# Minibinder design against a Staphylococcus alpha/beta hydrolase-fold protein

Target sequence: MGSRYNEGQADQYLAWLTQQLIPILRKQYRISLDNKDLGISGASFGALVSIYALYKMPYYFGNYILISPSLWYPEFLSFMKMHRTISHRVNVYWYVGLKEGIKHTMRVKDMVPNSIEGEKVLKDSLKNPMSKLEFETSKTGIHRQRYFKKYFKKGLKVVYW

Starting binder: MIENVDLDDLDFDGGVAIIYPVDDSDPDKLPVRDDGSDDEDSPLVVYVDADGRRRRRAVVRRR

The predicted pose of the binder on its target:
Amino acid sequence: MGSRYNEGQADQYLAWLTQQLIPILRKQYRISLDNKDLGISGASFGALVSIYALYKMPYYFGNYILISPSLWYPEFLSFMKMHRTISHRVNVYWYVGLKEGIKHTMRVKDMVPNSIEGEKVLKDSLKNPMSKLEFETSKTGIHRQRYFKKYFKKGLKVVYW
Amino acid sequence: MIENVDLDDLDFDGGVAIIYPVDDSDPDKLPVRDDGSDDEDSPLVVYVDADGRRRRRAVVRRR
């Protein structure tokens, strides 16, 4: 699965999400219309898509909850380094478990080192002094739903309360 | 169609969650929560699968 193919799929997915689904929900439900309050989140590849949205459409979502983003994915860290400036105010919570990928022999073993480097790259990209980035690790955290759910709930508290 | 689920039943499987703070200012729109709770503002979470076909919503309790 090449990076350009996945990048095109992410663009199409985010366009549909922001141009069709979100507007429908805002018309129907009693939810905030202020984009600075609108959040996007995911785990693994969903978190990768969320970082992609942060760099490609930084004015659309104000809040990001990034759970174990798959930063081992080819060329994604290089993509972040090419897109270094995010001037709009955003709040970011980023979690990764320190035991993620450590038993793999391929690219997935780079999960934790690339996440640490990626957080530094993102921190440097956030040029607005009101932007916030909270980075959290877990000594026992592995790439599993129980950790995703736990730290998603914590991300909600950090970002929204 | 958006399926109602508990937050603890929401598996993260390659899609994204869209998170909306509640805003009760327009009574002509549907309420997010209708359980008689007196909790503070609780966001609506809408999880969208990677292909966009399955959509699940959960109301997050502050506690």

All structures here are computer models of the target–binder complex, and all binding outcomes are predictions drawn from them, not measurements.

## 1. p.Leu30Asp + p.Val60Thr

The starting binder is the first reference, the design to beat. Its loop residue Leu30 hydrogen-bonds through its backbone to target Gln28 and Arg30 and rests on Tyr29; its Val60 meets target Leu156 and Trp161. These changes seem to leave predicted affinity about where it was. Neither new residue holds a steady contact, but binder Leu44 and Val45 pick up target Tyr29 and Leu156, perhaps compensating. The reference stays.

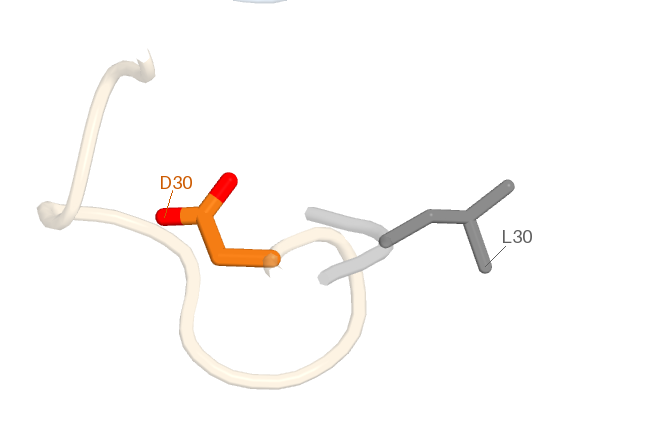
The old binder overlaid on the new pose at p.Leu30Asp, with the old side chain gray, the new one orange, and no target residue (blue in the close-ups) near enough to draw. The close-ups each come from a single predicted structure, whose polar contacts are dashed; the description keeps to bonds found in a majority of the models.

## 2. p.Val22Gln + p.Leu30Asp

Binder Val22 grazes target residues 30–32, and Leu30 lies against target Tyr29. The modeled interface is likely on a par with the reference's, which is kept. Both positions disengage while binder Leu44 and Arg57 reach target Tyr29, suggesting that Leu30 is replaceable.

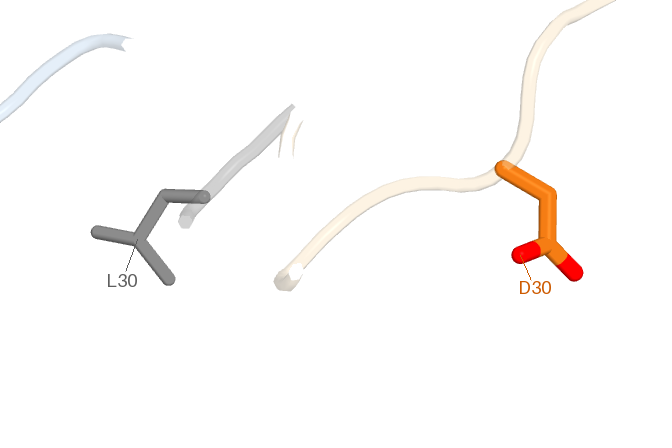
The old binder overlaid on the new pose at p.Leu30Asp, with no target residue near enough to draw.

## 3. p.Phe12Ile + p.Ile19Met

Binder Phe12 covers target Gly42, Ala43, Phe148 and Phe152. Ile19, on the binder's first strand, pairs backbones with target Gly39 and touches Phe152, Leu156 and Tyr160. Together the changes have a neutral predicted influence on binding and are not kept. Ile12 loses target Gly42 and Phe148, while the longer Met19 adds target Ile40, Ser41 and Ile65, so loss and gain may cancel.

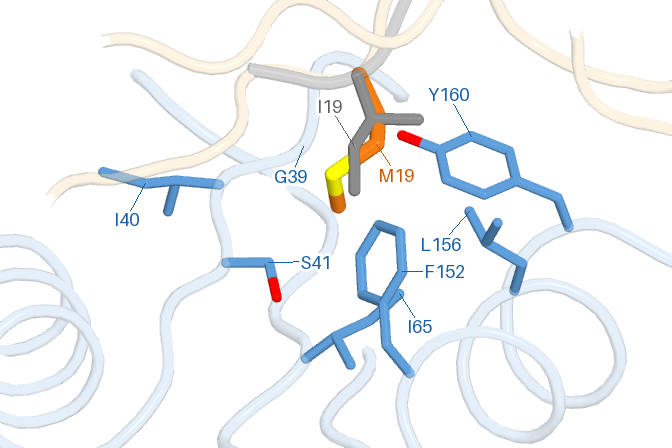
p.Ile19Met with target Gly39, Ile65, Phe152, Leu156 and Tyr160.

## 4. p.Asp9Tyr + p.Leu30Met

Binder Asp9 only brushes target Lys149, while Leu30 holds the target's Gln28–Arg30 stretch. Of the reference and this candidate, neither is predicted to bind better, so the reference stands. Tyr9 remains marginal, and Met30 keeps the backbone bonds and adds packing on target Gln28, apparently to little effect.

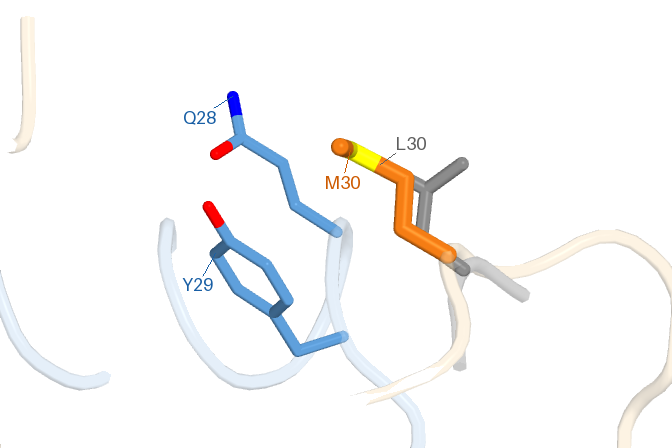
p.Leu30Met with target Gln28 and Tyr29.

## 5. p.Gly15Leu + p.Tyr20Asp + p.Val45Leu

Binder Gly15 skirts target Tyr13, Ser41, Gly42 and Gly46. Tyr20 lies on target Ile22, Leu25, Ile31 and Leu38, and binder Val45 on target Phe152. This combination appears to leave predicted affinity far lower, and no reliable pose emerges. Crowding at position 15 or a charge among hydrophobic residues at 20 could be responsible.

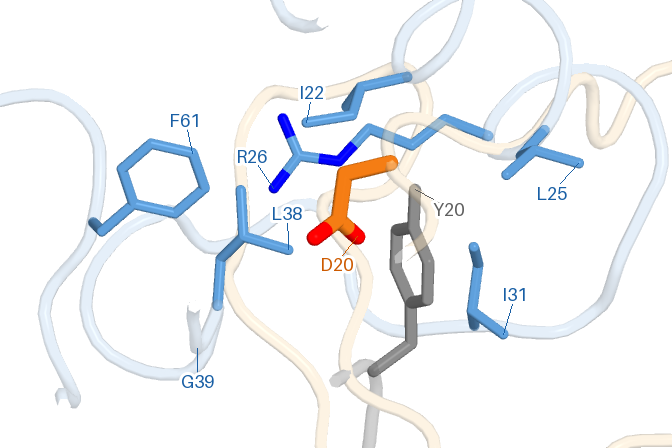
p.Tyr20Asp overlaid on the reference pose, with target Ile22, Leu25, Ile31 and Leu38.

## 6. p.Gly15Pro + p.Leu44Val

Binder Gly15 sits just before the first strand, near target Gly46, and Leu44 grazes target Ile31. The predicted interface is likely far worse than the reference's. The model cannot place the binder with confidence. Proline restricts the backbone and may not fit where glycine does, though the valine is not tested separately.

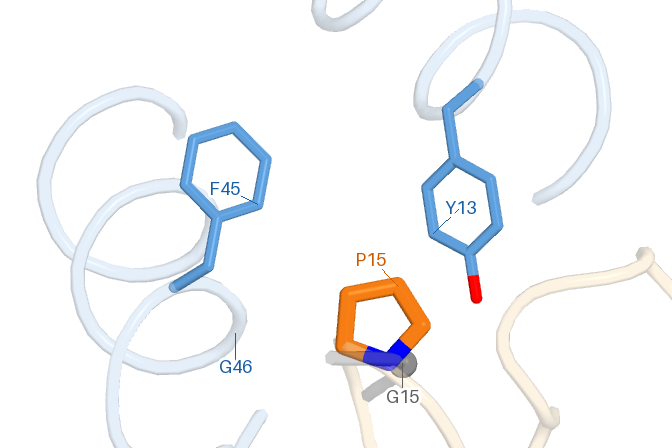
p.Gly15Pro with target Tyr13, Phe45 and Gly46.

## 7. p.Ile19Leu + p.Val22Glu + p.Arg57Glu

Binder Ile19 nestles against target Phe152, Leu156 and Tyr160; binder Val22 and Arg57 lie at the fringe of target residues 29–32. The three changes strongly disfavor predicted binding. No dependable pose remains to explain why, though extra negative charge may sit poorly on an already acidic binder.

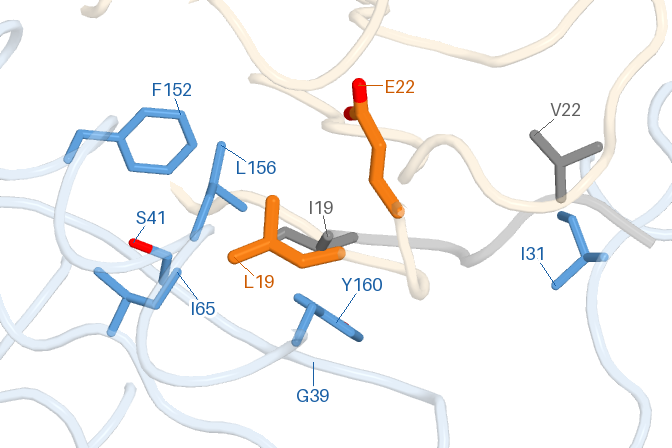
p.Ile19Leu + p.Val22Glu with target Ile31, Gly39, Phe152, Leu156 and Tyr160.

## 8. p.Val45Phe + p.Arg55Glu

Val45, on the binder's second strand, touches target Phe152; Arg55, on its third, lies across target Trp16 and Leu21. The better predicted binder of the two designs is the reference. Phe45 finds no additional partner, and Glu55 loses target Trp16. Arginine stacks well on aromatic rings, so that loss may contribute.

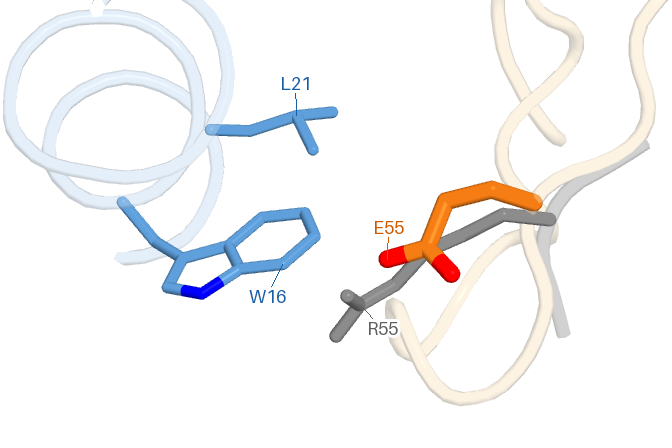
p.Arg55Glu with target Trp16 and Leu21.

## 9. p.Ile18Glu + p.Pro27Ser

Binder Ile18 sits among target Leu17, Ile22, Ile40 and Phe61, and the backbone of binder Pro27 bonds to target Arg30. Predicted affinity would seem to be far lower with this pair. The complex has no trustworthy pose. Burying a carboxylate in a hydrophobic pocket is the likelier cause, although serine may also loosen the loop.

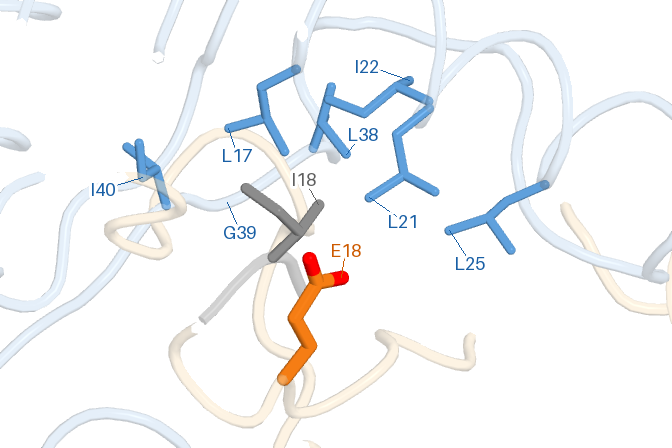
p.Ile18Glu overlaid on the reference pose, with target Leu17, Ile22, Leu38 and Ile40.

## 10. p.Leu7Asp + p.Tyr20Gln

Binder Leu7 leans on target Phe152 and Lys153, and Tyr20 on target Ile22, Leu25, Ile31 and Leu38. The modeled interface is likely better than the reference's, and this candidate becomes the reference. Gln20 retains target Ile31 and Leu38 and hydrogen-bonds to Arg26, while Asp7 lies loosely by target Lys153. An uncharged amide may suit this partly polar site, but either change could supply the gain.

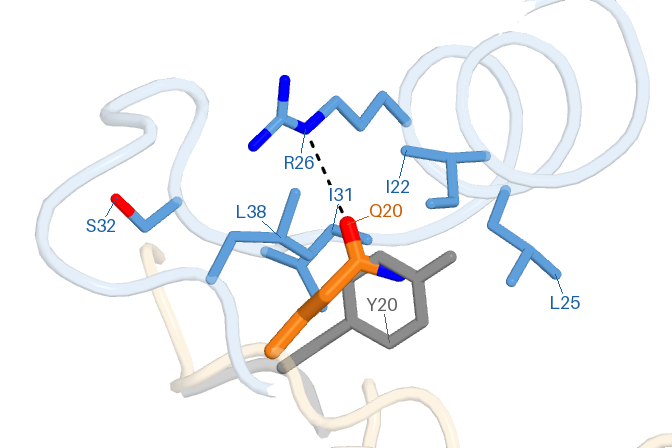
p.Tyr20Gln with target Arg26, Ile31 and Leu38.

## 11. p.Lys29Trp + p.Asp41Phe

Binder Lys29 runs along target residues 27–30 and bonds to the backbone of target Arg26. Binder Asp41 makes a backbone bond to target Trp161. These loop changes heavily disfavor predicted binding, leaving no well-defined pose. Tryptophan probably cannot reproduce lysine's reach and hydrogen bond, and either ring could disturb its loop.

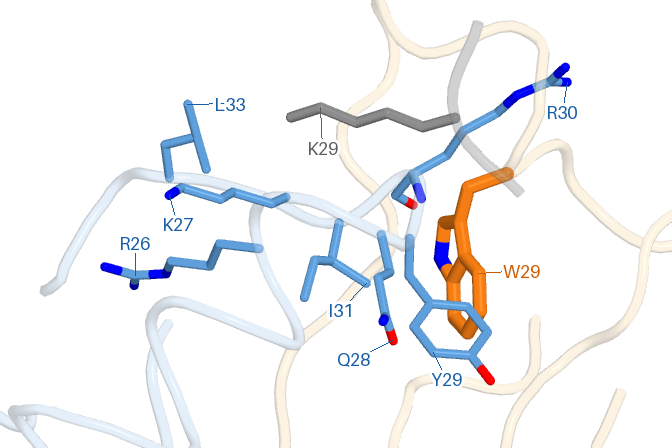
p.Lys29Trp overlaid on the reference pose, with target Arg26, Lys27, Gln28, Tyr29 and Arg30.

## 12. p.Leu30Glu + p.Val48Phe

Binder Leu30 adjoins target Tyr29. Binder Val48 fits against target Trp16 and Leu17, its backbone bonded to Tyr13. The reference is by far the better predicted binder, and the candidate's placement is uncertain. Since position 30 tolerates aspartate and methionine, suspicion falls on phenylalanine crowding the target helix.

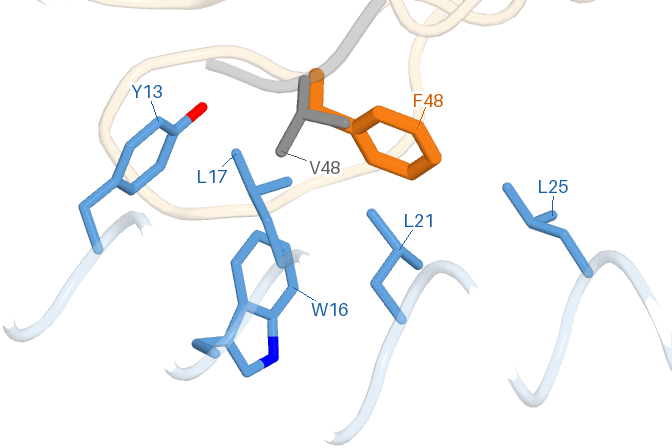
p.Val48Phe with target Tyr13, Trp16 and Leu17.

## 13. p.Asp11Glu + p.Gly15Gln

Binder Asp11 touches target Gln145 and forms a salt bridge with Lys149; Gly15 passes close to target Tyr13. The pair appears to leave predicted affinity much lower, with no credible pose. Leucine, proline and glutamine at position 15 all accompany this outcome, suggesting a need for glycine's small size or flexibility.

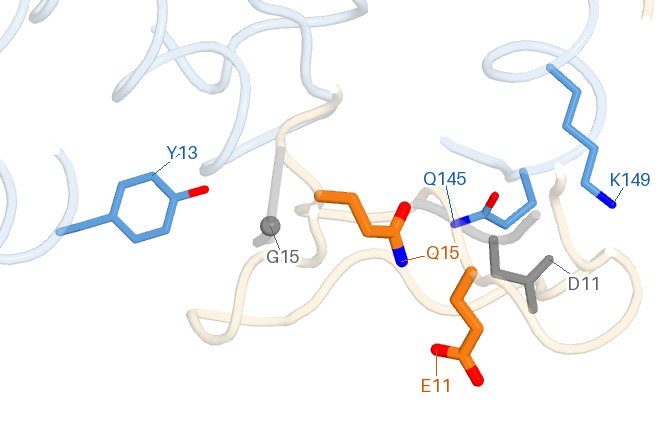
p.Asp11Glu + p.Gly15Gln with target Tyr13, Gln145 and Lys149.

## 14. p.Gln20Leu + p.Gly52Pro

Binder Gln20 bonds to target Arg26 and touches Ile31 and Leu38, while Gly52 skims target Tyr13 and Trp16. The predicted interface is likely much poorer than the reference's. Leu20 meets target Leu25 and Ile31 but loses the hydrogen bond, Pro52 has no steady partner, and binder Asp11 loses its salt bridge. Lost polar contacts or a strained loop could explain the drop.

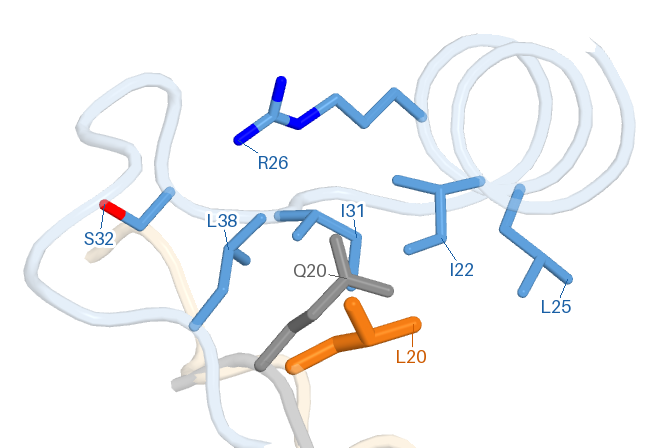
p.Gln20Leu with target Leu25, Arg26, Ile31 and Leu38.

## 15. p.Asp23Glu + p.Asp26Glu + p.Val32Ala

Binder Asp23 and Asp26 both make backbone bonds to target Arg30, and Val32 sits lightly beside that residue. The changes weigh strongly against predicted binding. All three positions detach, and the salt bridges from binder Asp8 and Asp11 vanish. Charge is conserved, so the short aspartates may matter for shaping the loop.

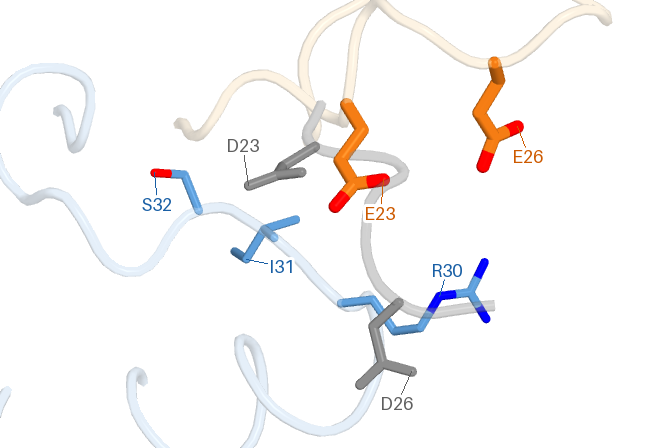
p.Asp23Glu + p.Asp26Glu with target Arg30, Ile31 and Ser32.

## 16. p.Pro27Asp + p.Ala50Leu

Binder Pro27 bonds through its backbone to target Arg30, and Ala50 just reaches target Tyr13. Between the two designs, the reference is expected to bind better. Leu50 packs against target Tyr5 and Tyr13, but Asp27 lets go, and binder Pro21 and Asp23 lose backbone bonds to target Ser32 and Arg30. Proline's rigidity may hold this stretch in place.

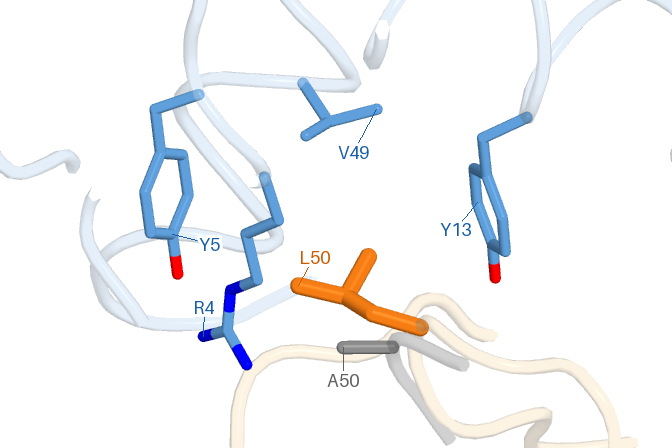
p.Ala50Leu with target Arg4, Tyr5, Tyr13 and Val49.

## 17. p.Gly14Asp + p.Pro21Arg

Binder Gly14 hovers near target Ala43, Phe45 and Gly46. Binder Pro21 pairs backbones with target Ser32 and touches Asp37 and Tyr160. These changes appear to raise predicted affinity, and both enter the reference. Arg21 keeps those contacts, adding a salt bridge to target Asp37 and a bond to the Tyr160 backbone. Asp14 meets target Phe45, and binder Gln20 trades target Arg26 for the Ser32 and Asp34 backbones. Charge pairing plausibly helps, though neither change is isolated.

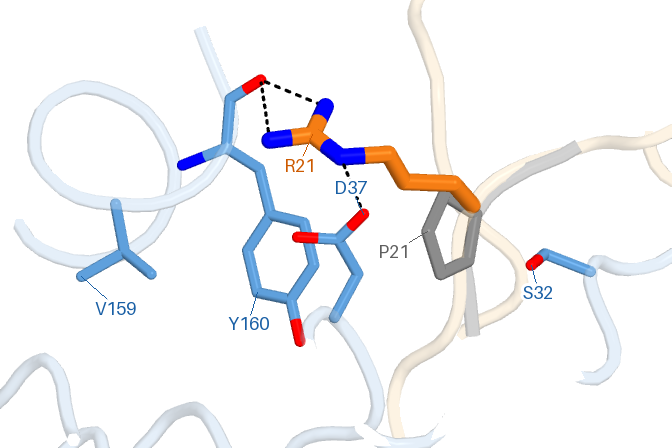
p.Pro21Arg with target Ser32, Asp37 and Tyr160.

## 18. p.Asp11Glu + p.Asp24Pro + p.Pro43Leu

Binder Asp11 contacts target Gln145 and Lys149, Asp24 grazes target Arg30, and Pro43 rests on target Trp161. The modeled interface likely surpasses the reference's, so all three changes carry forward. Leu43 spreads across target Leu156, Tyr160 and Trp161, Glu11 loses the Lys149 salt bridge, and Pro24 stays peripheral. Fuller hydrophobic cover is a plausible source of the gain. The presence of Glu11 here also points toward Gln15 as the problem in candidate 13.

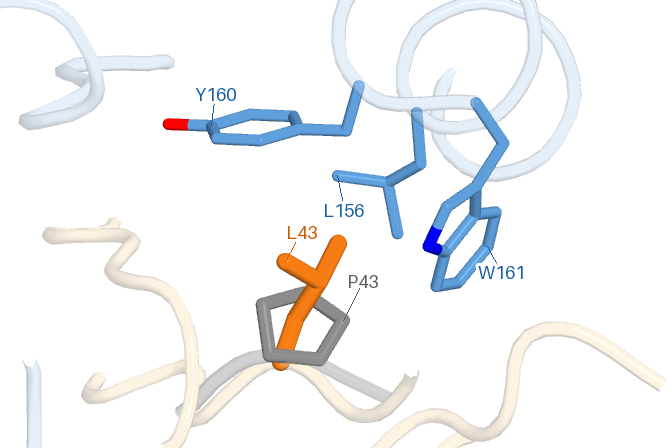
p.Pro43Leu with target Leu156, Tyr160 and Trp161.

## 19. p.Phe12Val + p.Ile19Val

Binder Phe12 lies on target Ala43, Phe148 and Phe152, and Ile19 on target Gly39, Phe152, Leu156 and Tyr160. The pair disfavors predicted binding and is not kept. Val12 loses target Phe148 and Val19 loses target Phe152, though both retain their backbone bonds. Shrinking both probably underfills the site, whereas the longer Met19 may offset a smaller residue 12 in candidate 3.

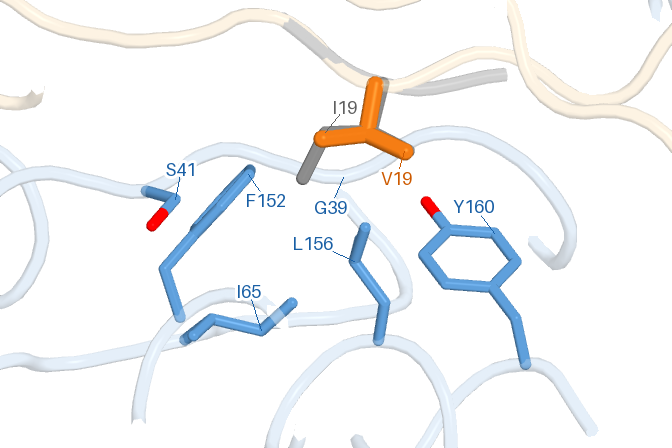
p.Ile19Val with target Gly39, Phe152, Leu156 and Tyr160.

## The resulting design

Candidate 18 is the best overall, with a confidently modeled interface and far better predicted binding than the starting binder. It carries p.Leu7Asp + p.Asp11Glu + p.Gly14Asp + p.Tyr20Gln + p.Pro21Arg + p.Asp24Pro + p.Pro43Leu.

Final binder: MIENVDDDDLEFDDGVAIIQRVDPSDPDKLPVRDDGSDDEDSLLVVYVDADGRRRRRAVVRRR

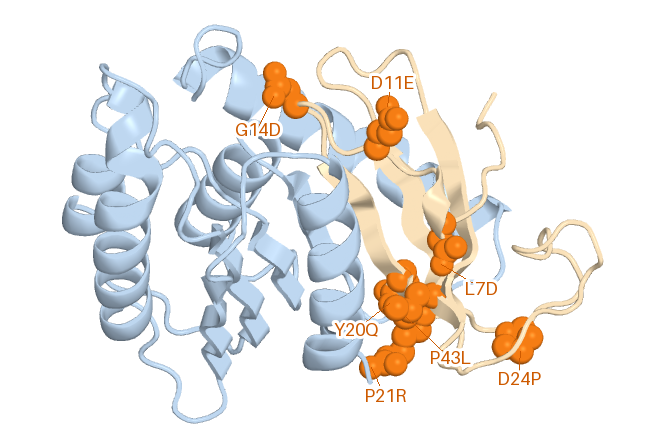
The whole final complex, with the target pale blue, the binder pale orange and side chains that differ from the start as orange spheres.

## What the predictions favor

The models favor a binder strand whose residues 17 and 19 pair backbones with target Ser41 and Gly39. Hydrophobic side chains surround this pairing: binder Val16 and Ile18 around target Ile40, compact Val48 by target Trp16, and Phe12, Ile19 and Leu43 over the target surface running from Phe148 to Trp161.

At the edges, the predictions favor polar partners. Binder Gln20 bonds to the target backbone, Arg21 pairs with target Asp37, binder Asp7 and Asp8 with target Lys153, and binder Asp14 with target Arg4. The binder loop holding target Arg30 fares best with Asp23, Asp26, Pro27 and Lys29 intact, while position 30 is more forgiving.

Because every candidate combines changes, the cautions are inferences. The predictions argue against replacing binder Gly15, placing acids at 18 or 20, shrinking 12 and 19 together, and putting bulky rings at 29, 41 or 48.